Scientist: Our target is a STAS/SEC14 domain-containing protein from Cyanophyceae, possibly just one domain of it. The binder is a nanobody, and both chains are numbered sequentially as shown.

Target sequence: MQASTKQLLNAIAQMPQPELEIFIDQVLKLRAQRQAPSLSPAESQLLLKLNQGIPADLQHRFHELVAKRQALTLSEVEHAELIQIGDCIEQLDAERIEHLAALAKLRQRSLREIMQDLGIQPPACV

Starting nanobody: EVQLLESGGGLVQPGGSLRLSCAASGFTFRKYAMYWVRQAPGKGPEWVSTIRRRNGQTYYADSVKGRFTISRDNSKNTLYLQMNSLRAEDTAVYYCAKGNYFGFEALFNYRGQGTLVTVSS

Predicted structure:
Amino acid sequence: MQASTKQLLNAIAQMPQPELEIFIDQVLKLRAQRQAPSLSPAESQLLLKLNQGIPADLQHRFHELVAKRQALTLSEVEHAELIQIGDCIEQLDAERIEHLAALAKLRQRSLREIMQDLGIQPPACV
Amino acid sequence: EVQLLESGGGLVQPGGSLRLSCAASGFTFRKYAMYWVRQAPGKGPEWVSTIRRRNGQTYYADSVKGRFTISRDNSKNTLYLQMNSLRAEDTAVYYCAKGNYFGFEALFNYRGQGTLVTVSS
Repeated sequence: MQASTKQLLNAIAQMPQPELEIFIDQVLKLRAQRQAPSLSPAESQLLLKLNQGIPADLQHRFHELVAKRQALTLSEVEHAELIQIGDCIEQLDAERIEHLAALAKLRQRSLREIMQDLGIQPPACV
Repeated sequence: EVQLLESGGGLVQPGGSLRLSCAASGFTFRKYAMYWVRQAPGKGPEWVSTIRRRNGQTYYADSVKGRFTISRDNSKNTLYLQMNSLRAEDTAVYYCAKGNYFGFEALFNYRGQGTLVTVSS
């Protein structure tokens, strides 16, 4: 590991957790952009879109509200929130499937193979 | 229990048209996104099209855009795929699939027995 890299890691280790999370997102975006010169513009755009994913906080809140509905403790405000979050997740998932299928076509691979290449786990089989 | 029954497949010449139907039961149809998936001989499943539960927004694989149209009739619990300008590479067993949140499950879990479409001269 080069000395300049060690200096960067030391500086990053001093970051508060919220700033570190933002920095990590920017580093991942930079990595994807560096791969763009060796990829077609279509592949680069698809990879950037796929890197966005479904936000973890949105998924956590969705599961929280579903649990409240099952426990019969869901308020009217929370019911409206659940509908909105569910619709947002469905839209993001539909767009992600479309982007994955487009990338699969460009790389002449199956959808399952592309998910494996990107480290996206398919749901448990049945 | 969820049941999906595809129909409308058959033998058709290149350039021809077919309309597939999927009769759904065992769930509240209008509350779910629906999908068409196809599987050609010797290949894995391929996503074809999505129709969302809300607003009926539609999505298509690039290989079928402009030729295929997904639609739904919530009053009849039925999903449709209108296939125009059919090509030999469209030959496959076509399955409808019920969505859930995290729609990747629709590609693998909740589908019927399928209907065979053969495009051949």

What is the site like?

Colleague: It is mostly helical, with an acidic stretch including target D87, E90 and D93, a hydrophobic patch around I97, L100 and M115, and a loop carrying P123. The structures and binding effects we discuss may be plausible, but they are computed, not measured.

Scientist: If we introduce R52N in the binder's CDR2, should we expect an improvement?

Colleague: No, expect a decline. R52 forms salt bridges with target D87 and E90, hydrogen-bonds to the D87 backbone and rests against Q91. Short, neutral asparagine probably gives these up with little in return, though its placement is uncertain. The start remains our parent sequence, the best design so far.

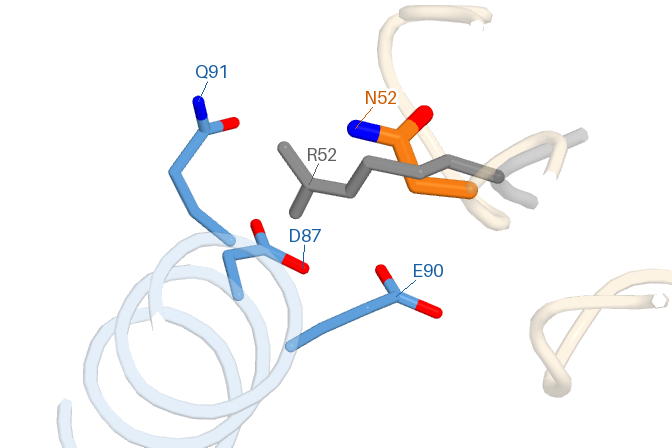
Binder mutation R52N, with the old side chain gray, the new one orange, and target D87, E90 and Q91 blue. The close-ups each come from a single predicted structure, whose polar contacts are dashed; some don't hold up in repeat predictions, and the text doesn't count them.

Scientist: Does E105F, in CDR3, weaken or strengthen binding?

Colleague: Neither; predicted binding is steady. Glutamate touches target P123, while phenylalanine also reaches M115, Q121 and P122. Elsewhere, binder K65 loses its salt bridge to target E98, and binder F102 loses contact with target Q59. Gains and losses may cancel, and E105 stays.

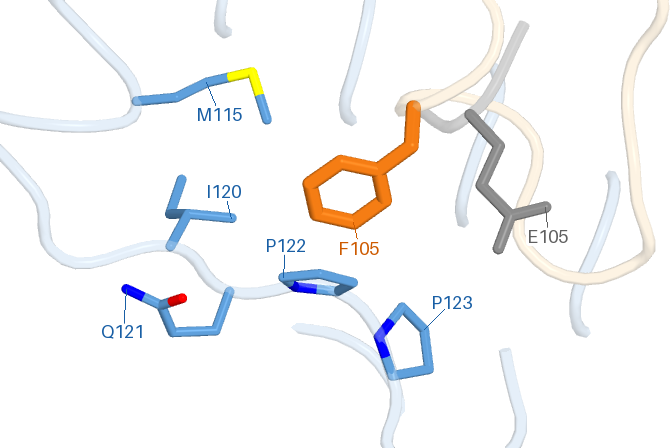
E105F beside target M115, I120, Q121, P122 and P123.

Scientist: After F108D, how well does the nanobody bind?

Colleague: Less well than before, by prediction. This CDR3 phenylalanine lies against target R112, P122 and P123. Aspartate has no reliable modelled position, but a small charged group seems a poor substitute for a ring against prolines, even with an arginine nearby. We keep F108.

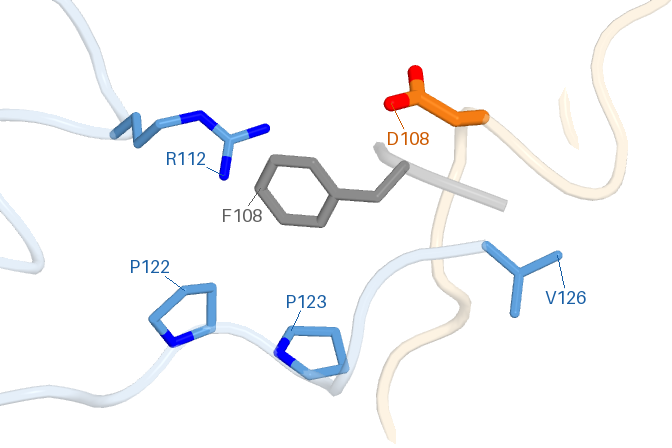
F108D overlaid on the parent's pose, with target R112, P122, P123 and V126.

Scientist: Is R52F favourable or unfavourable for binding?

Colleague: Strongly unfavourable in the prediction, so it is dropped. Phenylalanine cannot reproduce arginine's salt bridges to target D87 and E90, and its rigid ring may fit this spot poorly. That is an inference, since no dependable structure emerges.

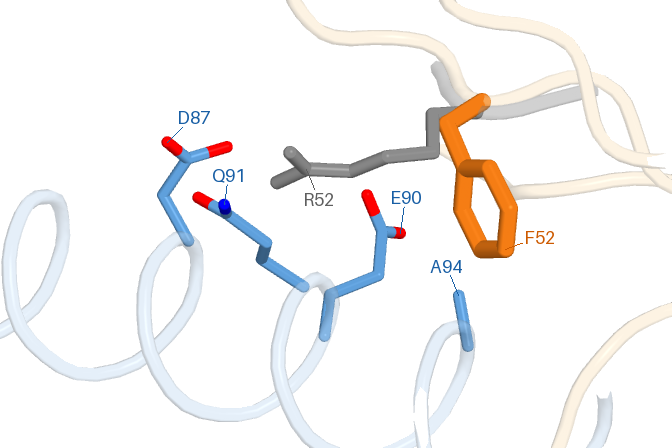
R52F overlaid on the parent's pose, with target D87, E90, Q91 and A94.

Scientist: Should we expect F104Q to improve the binder?

Colleague: No, expect a large decline. In CDR3, F104 nestles among target R96, I97, L100, M115 and I120. Glutamine's contacts are unresolved, but its polar amide is probably ill suited to such a greasy patch. F104 stays.

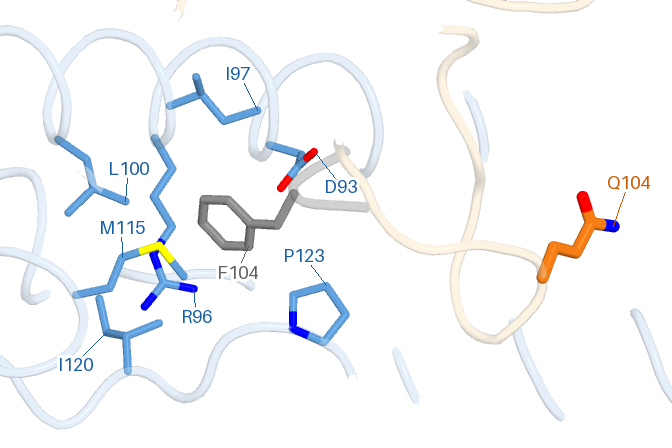
F104Q superimposed on the parent's pose, with target D93, R96, I97, L100, M115, I120 and P123.

Scientist: Do Y35W and R53K together weaken or strengthen binding?

Colleague: They are predicted to weaken it. Y35 in CDR1 touches target I97, and R53 in CDR2 lies against target E90 and forms a salt bridge with it. Tryptophan adds bulk, while lysine keeps the charge with fewer hydrogen-bonding options. The design cannot be placed reliably, and either mutation could be responsible. Neither is kept.

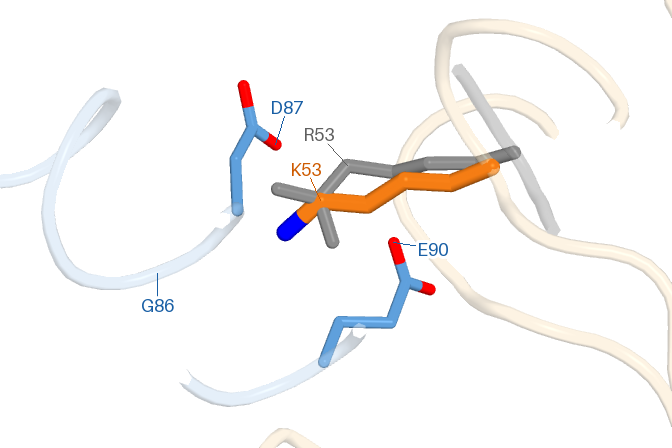
R53K beside target G86, D87 and E90.

Scientist: How well does the design with E105G bind?

Colleague: Probably less well, according to the prediction, so E105 remains. Glycine removes the side chain that meets target P123, and the resulting arrangement is unclear. Since phenylalanine is tolerated, having a side chain to touch the proline or steady the loop may matter more than charge.

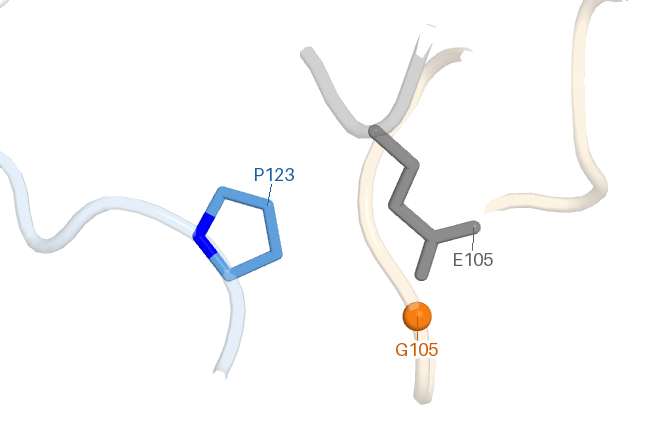
E105G overlaid on the parent's pose, with target P123.

Scientist: Would you call N109W favourable or unfavourable?

Colleague: Unfavourable, as modelled. N109 in CDR3 only grazes target A124, C125 and V126, so lost contacts hardly explain it. Tryptophan may be too bulky, but its position is too uncertain to tell. The parent sequence stands.

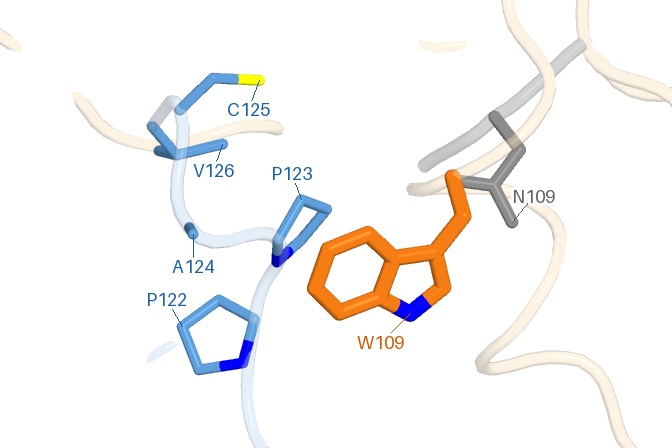
N109W near target P122, P123, A124, C125 and V126.

Scientist: If we introduce R52L, should the binder improve?

Colleague: Yes, improvement is expected. Leucine gives up arginine's salt bridges and hydrogen bond but sits against target E90 and Q91, while binder Y59 gains contact with target E95. Even polar residues offer carbon-rich stems for packing. A medium aliphatic side chain may fit these where polar asparagine and bulkier phenylalanine do not. This design becomes the parent sequence.

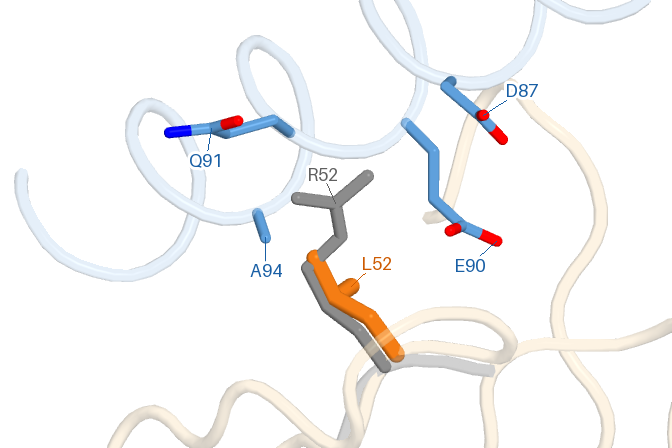
R52L beside target D87, E90, Q91 and A94.

Scientist: On that background, does Y59I weaken or strengthen binding?

Colleague: It sharply weakens predicted binding. The CDR2 tyrosine lies across target A94 and E95. There is no trustworthy placement for isoleucine, but its shorter, branched shape may fail to cover the helix as the flat ring does. We retain Y59.

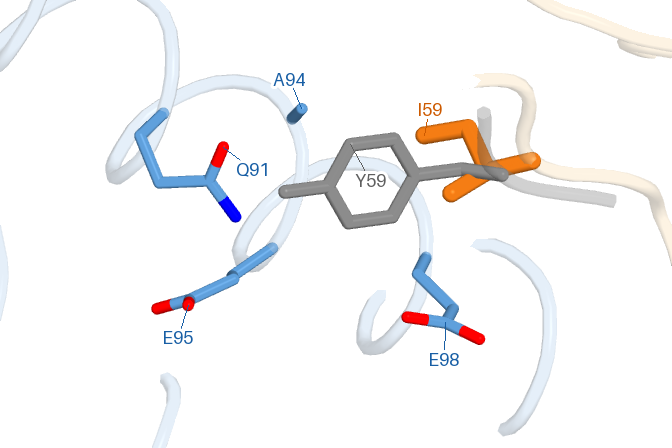
Y59I beside target Q91, A94, E95 and E98.

Scientist: After N109G, how well does it bind?

Colleague: About as well as before, the prediction suggests. Neither asparagine in this parent nor glycine holds a lasting contact with the target. The side chain seems dispensable, although tryptophan suggests a limit on size. The mutation is not carried forward.

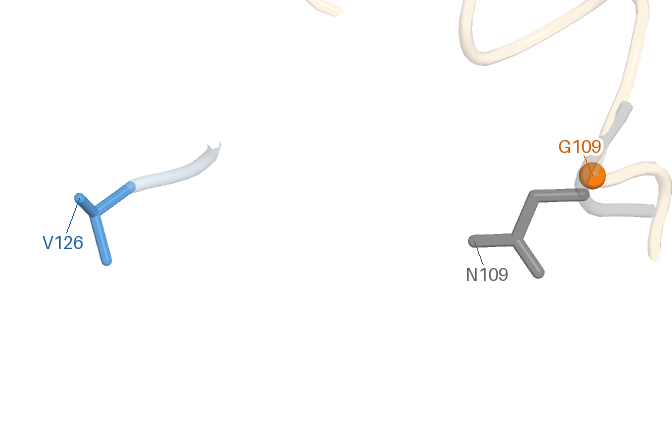
N109G with target V126.

Scientist: Is F102R, in CDR3, favourable or unfavourable?

Colleague: Neither; it looks neutral in the model. F102 touches target I54, Q59, H63 and I89, whereas arginine finds no stable partner, and binder L107 also loses contact with target L111. Since these losses cost so little, the ring may contribute less than its contacts imply. The parent sequence is unchanged.

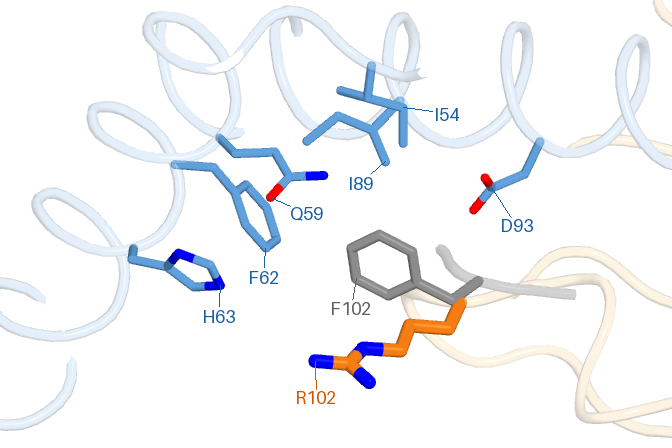
F102R with target I54, Q59, F62, H63, I89 and D93.

Scientist: With F102G instead, should we expect an improvement?

Colleague: Yes, better binding is expected. The ring's packing disappears, and the glycine backbone hydrogen-bonds to target D93. Glycine allows backbone shapes that are difficult for phenylalanine or arginine, which may let the loop settle against the helix. F102G joins R52L in the parent sequence.

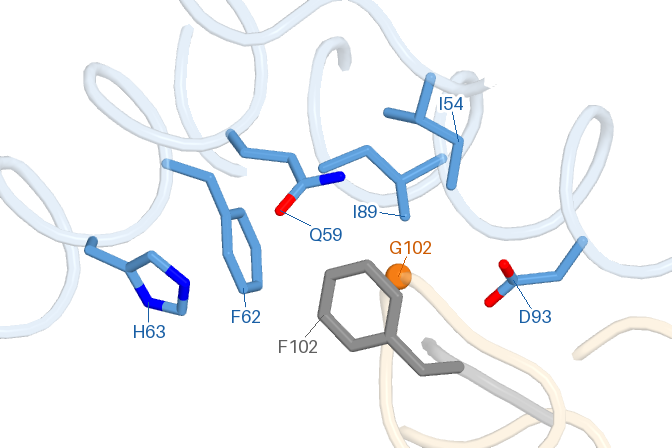
F102G with target I54, Q59, F62, H63, I89 and D93.

Scientist: Do R30S and K31E, both in CDR1, weaken or strengthen binding?

Colleague: They strengthen it in the prediction. Binder position 30 has no persistent target contact before or after. K31, however, puts a positive charge near target R69, whereas E31 just brushes target R69 and E90. Binder F108 also gains contact with target P123. Relief of repulsion is a plausible reason, but the mutations come together, so neither can take the credit alone. Both enter the parent sequence.

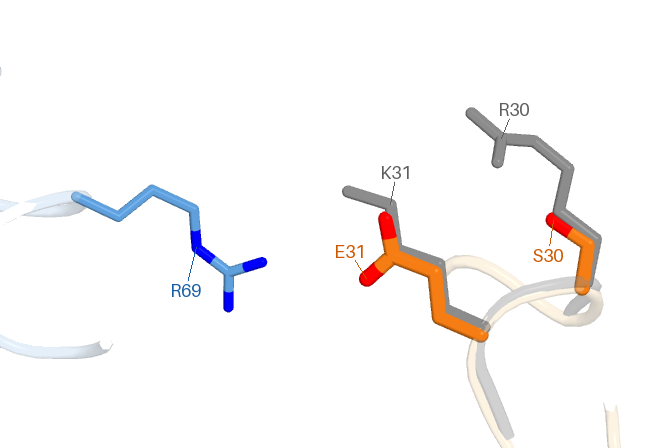
R30S and K31E with target R69.

Scientist: After Y101S and E105R in CDR3, how well does the nanobody bind?

Colleague: It is predicted to bind far less well. Y101 rests against target F62, G86, I89 and E90, while serine scarcely reaches F62 and D93. Arginine at binder position 105 preserves the contact with target P123, and binder R53 loses its packing against target G86. Losing the tyrosine ring looks costly, but the charge reversal may contribute too. Neither mutation is kept.

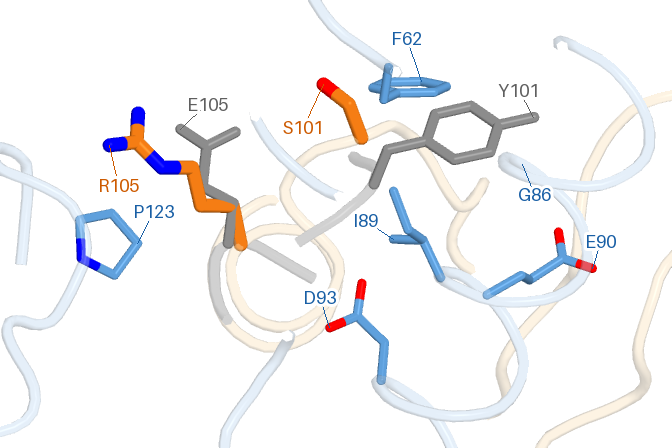
Y101S and E105R with target F62, G86, I89, E90, D93 and P123.

Scientist: Which design ranks best overall?

Colleague: The one carrying R30S, K31E, R52L and F102G. It is predicted to be far better than the start, with moderate confidence in its modelled interface.

Its sequence is: EVQLLESGGGLVQPGGSLRLSCAASGFTFSEYAMYWVRQAPGKGPEWVSTILRRNGQTYYADSVKGRFTISRDNSKNTLYLQMNSLRAEDTAVYYCAKGNYGGFEALFNYRGQGTLVTVSS

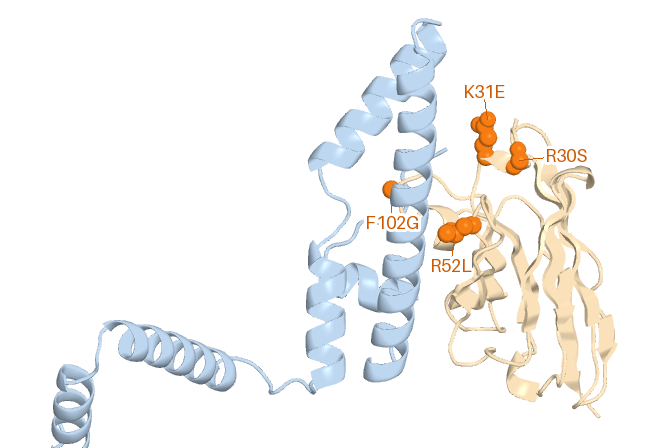
The whole final complex, with the target pale blue, the binder pale orange and side chains that differ from the start as orange spheres.

Scientist: So what does this target want from a binder?

Colleague: The predictions favour hydrophobic and aromatic coverage: binder F104 in the patch around target I97, L100 and M115, binder F108 against target R112 and P123, and binder Y59 over target A94. Binder Y101 covers target F62 and I89, though its contribution is not isolated. Binder Y35, W47 and L107 complete the packing around target I97.

Along the acidic stretch, binder R53 and R54 supply salt bridges, yet the predictions favour leucine at neighbouring position 52. They also prefer glycine at binder position 102, with its backbone meeting target D93, and the binder's S30 and E31 pair, which removes positive charge near target R69.

On the binder, they argue against asparagine or phenylalanine at 52, isoleucine at 59, polar replacements for the rings at 104 and 108, glycine at 105 and tryptophan at 109, as well as the pairs Y35W with R53K and Y101S with E105R. Overall, they favour side chains that fit the local shape over simply adding contacts or opposite charges.